A nanobody against a bacterial IS200-like transposase domain

The surface this nanobody covered had two adjoining parts: a stretch of β-sheet bearing a histidine, a valine and several lysines, and a helical region lined with polar side chains and a tyrosine. The target was a bacterial transposase IS200-like domain-containing protein.

Target sequence: MRKTRILQQGATYHVVAKSNRGEFILNSDEMKEMFLCILERAKKKFNFKLKHYCIMSNHIHLLIEPAPGTSLSKLMQWILSVFAIHFNKMFGLIGHVWYDRFKSKIIRSFQQLINTLQYISDNPVKAGICKESRNYAYSGLYEFKRKRYRLLNPEIYFLWLNLII

Starting nanobody: QVQLVESGGGLVQAGGSLRLSCTASGRTFSSYAMAWFRQAPGKERDRVSAISPDGDSTWYHDSVKGRFTISRDNAKNTVYLQMNSLKPEDTAVYYCAAGEDGLDDSEDFYYYWGQGTQVTVSS

This is the structural model for those sequences.
């Protein structure tokens, strides 16, 4: 019996997708903004909460809670395919943009959730792009600190940062 | 946030044993799954063994089943790999890693890594 086949409704997932061969398919502000626009379109097409994210130059991290009846696989397939089509068209390319399918892990505890939030937020600091995670423009933390919730479902940040509503 | 330091590597003859240790800094060691990875020269890094945060579940790569045993002591913030019946093909740099619970062998879900310790098995 496949134990991951239970409908894990209300579950939060850490999702990672990496470019093929580590290529910097998201290196420019334009490409990162295009990915964010695709996420915005996804929120109109699918029912899910986007709890956190970080868009790096060669990979992305998402913290996603699909609504009951929403397939994480179909949601992510749509996002990644739309980006790949636009990327290839823009640069006159063919072939795979992403390395394999996305990877996901279910968040099983509150402490794991906190650990994951911190880890995702720290990616740009570890990459040497910025000194403080709150200053990276293509992260959910940046948008949260500026009270911009167009993409973000911000509730977990209040709990994580001890900001009770 | 978490620093990992491996020890216990070295040179050993085929059929011998080694015990690797990995000590973690930080108060949340018990919230992470722990794993040992290895990388032989010219090869990709592969997961050798993993252990759940509470220590109740373990996983072993088929190439090491029955020879290697992973364990952890959460009071000491330490994970161990007991390696018995060592073979020359076990020669590699061994890395300790801390990450999310589960059976997925993707490096993408291991957040913190040690610098590695060399294990060399001579014939």
């Amino acid at each position: 019996m496949r134990k991951t086949r239970i409908l894990q409704q209300g579950a939060t997932y850490h999702v990672v997708a990496k470019s093929n061969r580590g290529e910097f398919i998201l290196n420019s502000d334009e490409m990162k903004e295009m990915f964010l626009c695709i996420l915005e379109r996804a929120k109109k097409k699918f029912n899910f909460k986007l709890k956190h994210y970080c868009i790096m130059s060669n990979h992305i991290h998402l913290l996603i809670e699909p609504a009951p009846g929403t397939s994480l696989s179909k949601l992510m397939q749509w996002i990644l395919s739309v980006f790949a089509i636009h990327f290839n068209k823009m640069f006159g390319l063919i072939g795979h943009v992403w390395y394999d399918r996305f990877k996901s892990k279910i968040i099983r505890s509150f402490q794991q959730l906190i650990n994951t939030l911190q880890y995702i937020s720290d990616n740009p600091v570890k990459a040497g792009i910025c000194k403080e995670s709150r200053n990276y423009a293509y992260s959910g933390l940046y948008e949260f600190k500026r009270k911009r919730y167009r993409l973000l479902n911000p509730e977990i940040y209040f709990l994580w940062l001890n900001l009770i509503i | 946030q978490v620093q990992l330091v491996e020890s216990g590597g070295g040179l050993v003859q085929a059929g011998g044993s080694l015990r690797l240790s990995c000590t973690a800094s930080g108060r949340t060691f018990s919230s992470y799954a722990m794993a040992w990875f290895r990388q032989a020269p010219g090869k990709e890094r592969d997961r050798v063994s993993a252990i759940s945060p509470d220590g109740d579940s373990t996983w072993y790569h088929d190439s090491v089943k029955g020879r290697f045993t992973i364990s952890r002591d959460n009071a000491k913030n330490t994970v161990y790999l007991q390696m018995n019946s060592l073979k020359p093909e076990d020669t590699a740099v061994y890395y300790c890693a801390a990450g999310e619970d589960g059976l997925d062998d993707s490096e993408d879900f291991y957040y913190y890594w040690g610098q590695g310790t060399q294990v060399t098995v001579s014939s």

Every structure and binding effect described here was computed, and none was measured. Residues are numbered sequentially along each chain, without an antibody numbering scheme, and edits always refer to the binder.

1. D108G removed a CDR3 aspartate that formed a salt bridge with K18 on the target's sheet. Compared with the starting design, the variant showed a loss of predicted affinity. It could not be placed reliably on the target. Glycine gives up the charge and loosens the backbone, and either could have unsettled the loop.

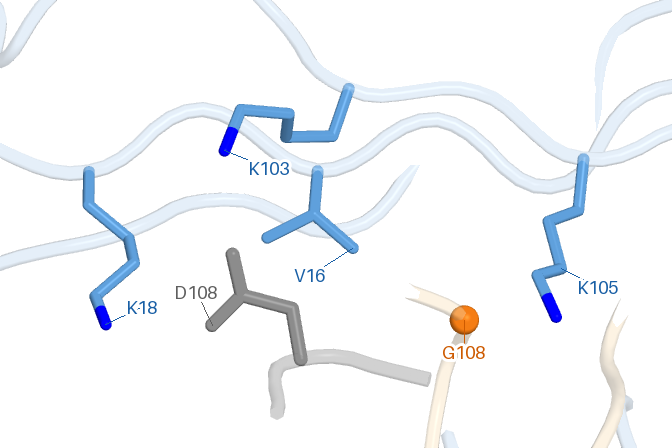
D108G laid onto the earlier design's pose near target V16, K18, K103 and K105, with the old side chain gray, the new one orange and target residues blue. Dashes in these pictures mark polar contacts in a single prediction; the text goes by what most predictions agree on, which may be fewer bonds.

2. Y112Q replaced a CDR3 tyrosine that only grazed target K126. With this edit in place, the binder was predicted to underperform the starting design. Its binding geometry was uncertain. So faint a contact hardly explained the loss, and the ring may also have supported the loop's shape.

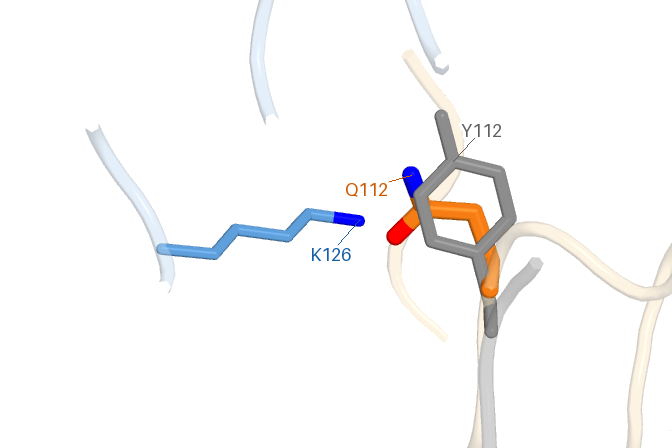
Y112Q beside target K126.

3. F109N and Y111L changed two CDR3 aromatics together. F109 had lain across target H14, V16, K103, S104 and K105, while Y111 had hydrogen-bonded to target H14 and T116 and rested against both and Y119. Predicted recognition of the target deteriorated, and no dependable arrangement emerged. Asparagine lacks a broad nonpolar face and leucine lacks a hydroxyl, so either edit could have been responsible.

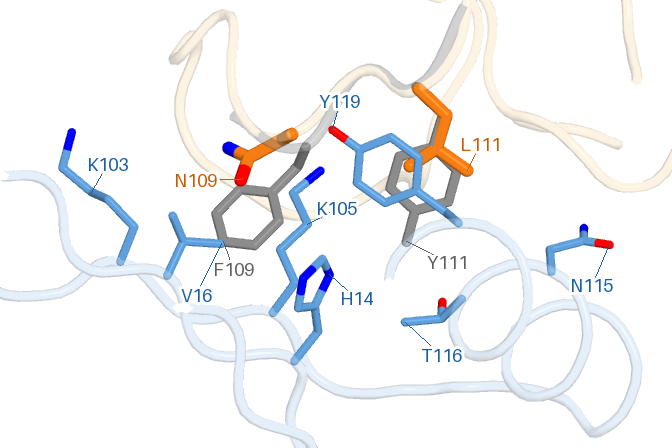
Y111L and F109N laid onto the earlier design's pose, with target H14, V16, K103, K105, N115, T116 and Y119.

4. Y111G alone stripped away the tyrosine side chain that met target H14, T116 and Y119. The variant's computed affinity came out behind that of the starting design. The model could not settle on a complex. The tyrosine evidently mattered in its own right, probably because it linked the target's sheet and helix through both packing and hydrogen bonding.

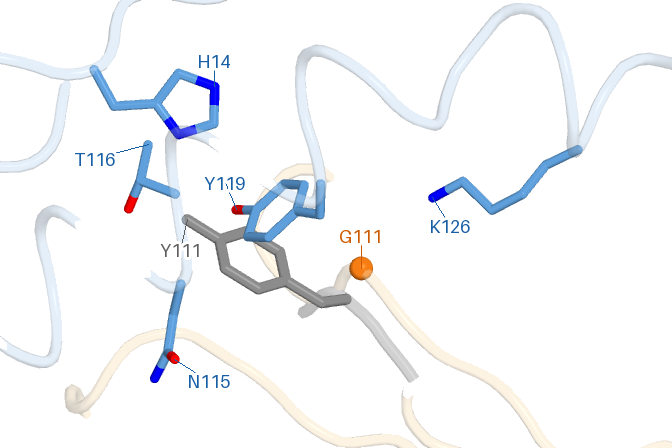
Y111G with target H14, N115, T116, Y119 and K126.

5. Y32T shortened a CDR1 residue that leaned on target N115, and D104N neutralized a CDR3 aspartate lying against target K105. Relative to the starting design, the pair lowered predicted affinity. No trustworthy binding mode was found. Losing the ring or losing the charge beside a lysine could each account for this.

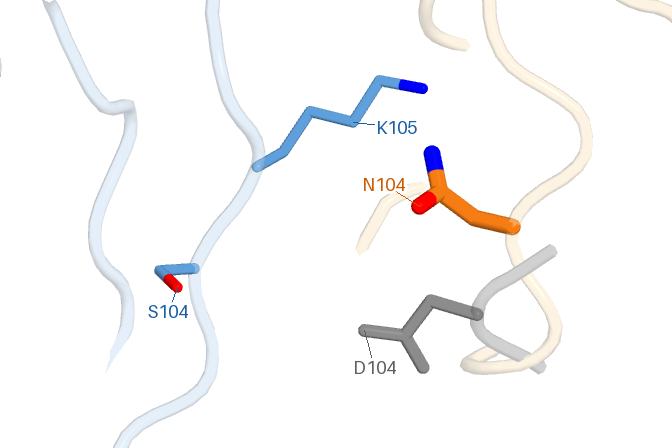
D104N near target S104 and K105.

6. G102E and S106D added two acids to CDR3, where G102 had brushed target K105 and S106 had brushed target K103. With both in place, the binder was predicted to outperform the starting design, and it became the best design so far. D106 lay against target K103 and formed a salt bridge, whereas E102 found no lasting partner. Binder D101 traded its backbone hydrogen bond to target K105 for packing and a salt bridge, and binder L103 reached target R108. Better charge matching with the lysines was a likely reason, though neither edit was tested alone.

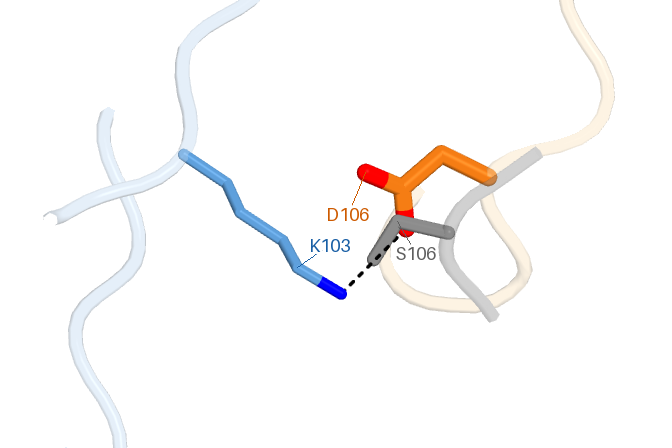
S106D beside target K103.

7. E100N replaced a CDR3 glutamate that hydrogen-bonded to target H14 and T116 and touched H14, K105 and Q112. Predicted recognition improved greatly, and the edit was carried forward. N100 nestled against target Q112, made hydrogen bonds with it involving both backbones, and also bonded to target N115 and T116. Binder Q1 gained contact with target D122, and D104 with target K105, while the new contacts of binder D101 and L103 disappeared. A short amide, able to both donate and accept hydrogen bonds, seemed to suit this polar helix better than a longer acid.

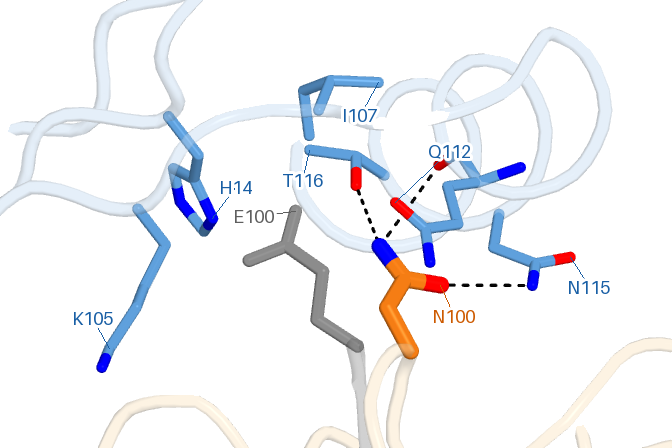
E100N among target H14, K105, I107, Q112, N115 and T116.

8. F109D and Y111N put small polar residues in place of two rings. F109 had covered the target's sheet, and Y111 had engaged target H14, N115, T116 and Y119, with a backbone hydrogen bond to K126. Set against the best design so far, the variant came out far behind in computed affinity. Its position on the target was unresolved. Even with lysines nearby, an added acid apparently could not offset the combined loss of aromatic surface.

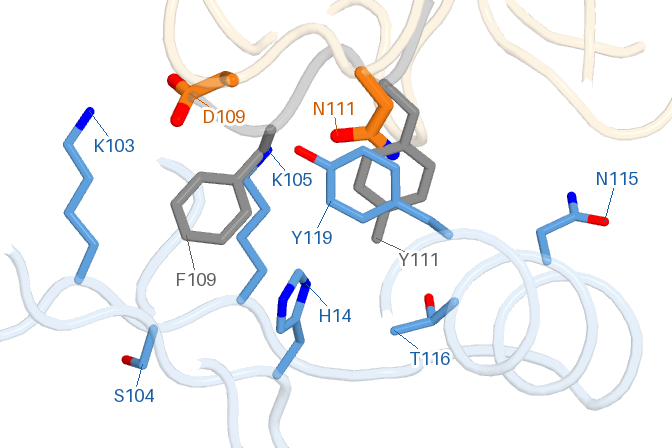
Y111N and F109D with target H14, K103, S104, K105, N115, T116 and Y119.

9. D104E lengthened a CDR3 acid that by now both touched target K105 and formed a salt bridge with it. The variant showed a gain in predicted affinity and became the best design so far. E104 made the same kinds of contact with the same lysine. The extra methylene may have allowed a more comfortable geometry, but the contacts alone did not explain the gain.

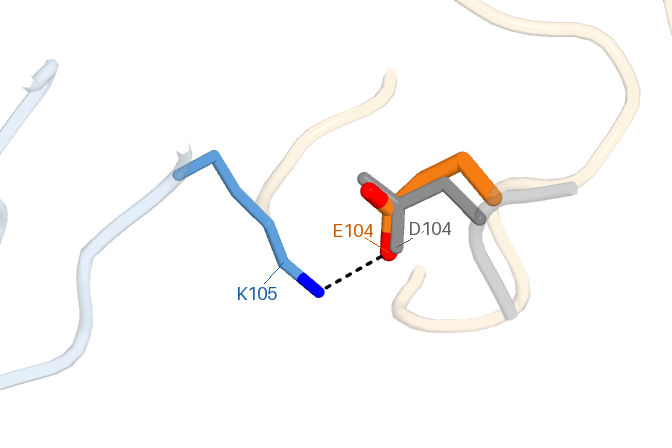
D104E beside target K105.

10. S31T added a methyl group to a CDR1 serine that sat against target Q111 and hydrogen-bonded to target N115 through side chain and backbone. The edited binder was predicted to roughly match the best design so far, and it was not kept. T31 reproduced the serine's contacts, presumably because the hydroxyl remained and the methyl added little.

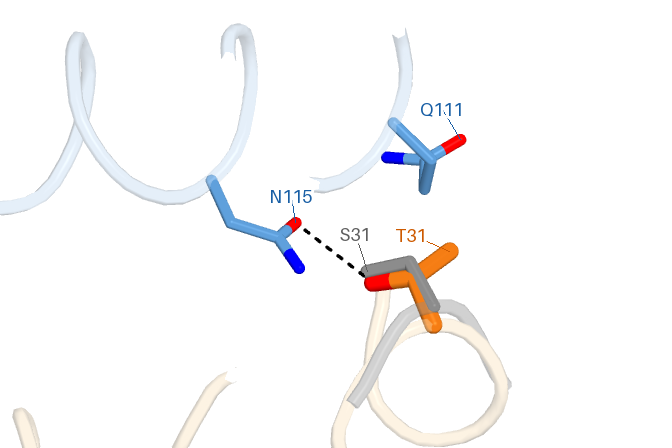
S31T with target Q111 and N115.

11. Y32N and Y111G removed the ring resting on target N115 and the ring spanning target H14, N115, T116 and Y119. Modelled recognition deteriorated sharply. The binder shifted, with N32 only skimming target N115 and G111 keeping just the backbone bond to target K126. Binder S31 lost its hydrogen bonds to target N115, and N100 its backbone bond to target Q112. New contacts from binder D101 to target Q112 and from D108 to target K18 did not compensate. Variant 4 made Y111G a likely contributor, leaving the share of Y32N unknown.

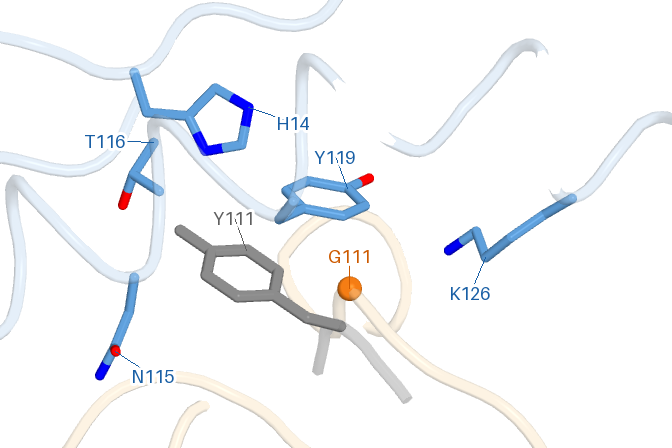
Y111G with target H14, N115, T116, Y119 and K126.

12. S31T was combined with Y110W. The serine had contacted target Q111 and N115, while Y110 in CDR3 had no consistent partner on the target. The variant's predicted affinity came out ahead of the best design so far, and both edits were carried forward. T31 kept the serine's contacts, and W110 also made no sustained contact. Since S31T alone had been about neutral, the gain pointed to the tryptophan, alone or in combination. It may have braced CDR3, though no contact with the target accounted for the result.

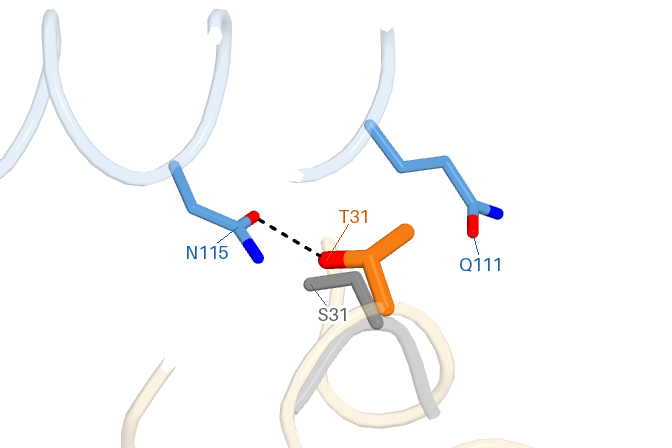
S31T beside target Q111 and N115.

13. Y112N replaced a tyrosine that in this design lay against target Y119 and hydrogen-bonded to target D122. Compared with the best design so far, the variant lost predicted affinity. N112 gave up both interactions and made only a glancing contact with target K126. Glutamine had also fared worse here, suggesting that the position needed the ring's bulk and reach, which neither amide supplied.

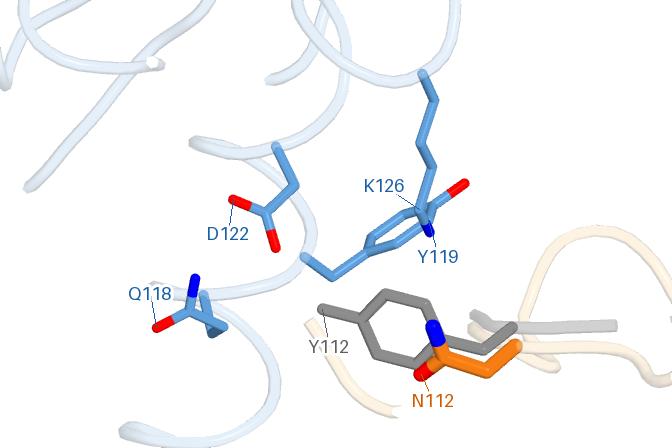
Y112N with target Q118, Y119, D122 and K126.

14. E104D shortened the acid paired with target K105, and F109V shrank the residue covering target H14, V16 and K103 through K105. With these edits, the binder was predicted to fall far short of the best design so far. D104 kept the salt bridge but lost its packing, and V109 reached only target K105. Binder D106 also stopped resting against target K103 and picked up K105. Reversing the gain of variant 9 probably cost something, and valine was likely too small to cover the sheet despite being hydrophobic.

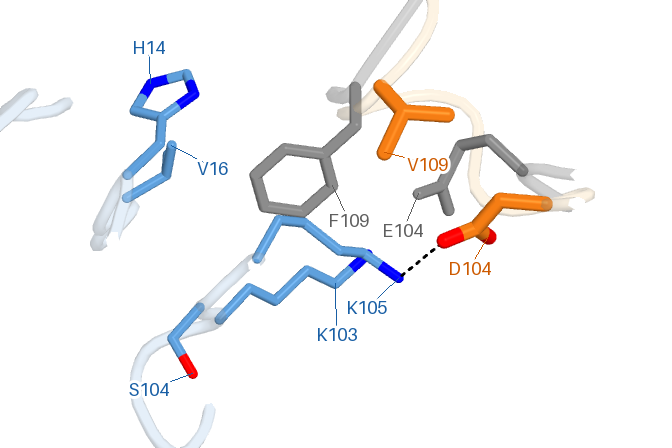
F109V and E104D with target H14, V16, K103, S104 and K105.

15. Y32L replaced the ring against target N115, and N100D put a charge on the residue hydrogen-bonded to target Q112, N115 and T116. Predicted recognition worsened greatly. L32 scarcely reached target N115, and D100 kept its packing with Q112 and its bond to N115 but lost the bonds to Q112 and T116. Binder T31 lost a hydrogen bond to target N115 and Y111 let go of target H14, although D101 gained a salt bridge with target K105. Aspartate lacks asparagine's side-chain donor, which fitted the earlier preference for an amide over glutamate, but Y32L may have shared the blame.

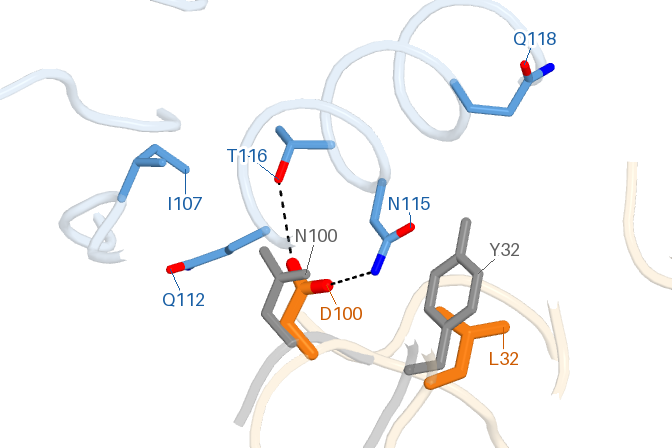
N100D and Y32L with target I107, Q112, N115, T116 and Q118.

16. T31L removed the hydroxyl from a residue contacting target Q111 and N115, and Y111Q replaced the tyrosine bonded to target H14 and T116. The variant's computed affinity came out well behind that of the best design so far. L31 still touched target Q111 and kept its backbone bond to N115, but lost the side-chain bond. The new glutamine touched target N115 and Y119 and made a backbone bond to K126, yet missed H14 and T116. Both edits removed hydrogen bonds, so both plausibly contributed.

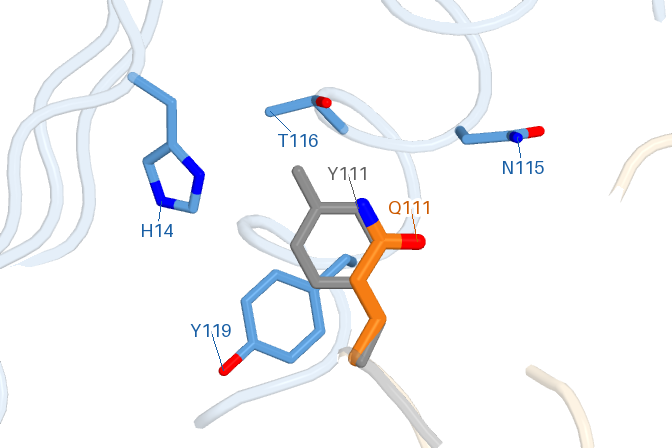
Y111Q with target H14, N115, T116 and Y119.

The best design overall was variant 12, carrying S31T, E100N, G102E, D104E, S106D and Y110W. It was predicted to bind far better than the starting nanobody, with a confidently modelled interface.

Final sequence: QVQLVESGGGLVQAGGSLRLSCTASGRTFSTYAMAWFRQAPGKERDRVSAISPDGDSTWYHDSVKGRFTISRDNAKNTVYLQMNSLKPEDTAVYYCAAGNDELEDDEDFWYYWGQGTQVTVSS

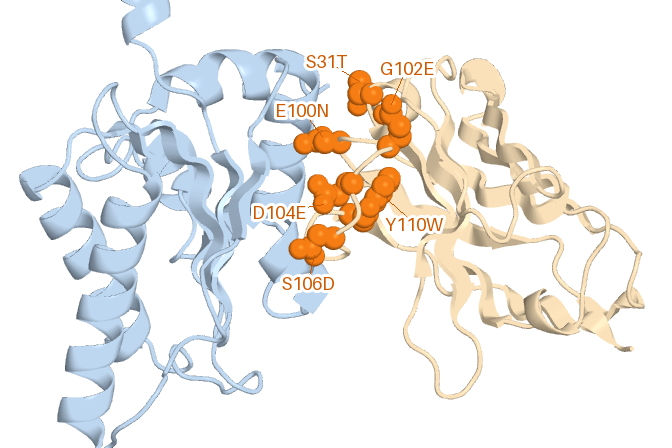
The whole final complex, with the target pale blue, the binder pale orange and the side chains that differ from the start as orange spheres.

On this target, the predictions favored an aromatic CDR3 core flanked by acids. Binder F109 covered the sheet around target H14 and V16, Y111 joined target H14 to T116 and Y119, and Y112 met target Y119 and D122. The target's lysines were best matched by binder E104 at K105, D106 at K103, and D108 at K18 and K103. Against the polar helix, the predictions preferred a neutral asparagine at binder position 100 for target Q112, N115 and T116. Serine or threonine served at position 31, with Y32 alongside at target N115. Tryptophan at binder position 110 appeared helpful without steadily touching the target.

The predictions argued against shrinking the interface rings, removing the acids that faced lysines, or placing an acid at position 100. That evidence was firmest for binder N100, D108, Y111 and Y112 and for the length of E104, each of which was tested singly. Y32 and F109 were only ever changed alongside another residue.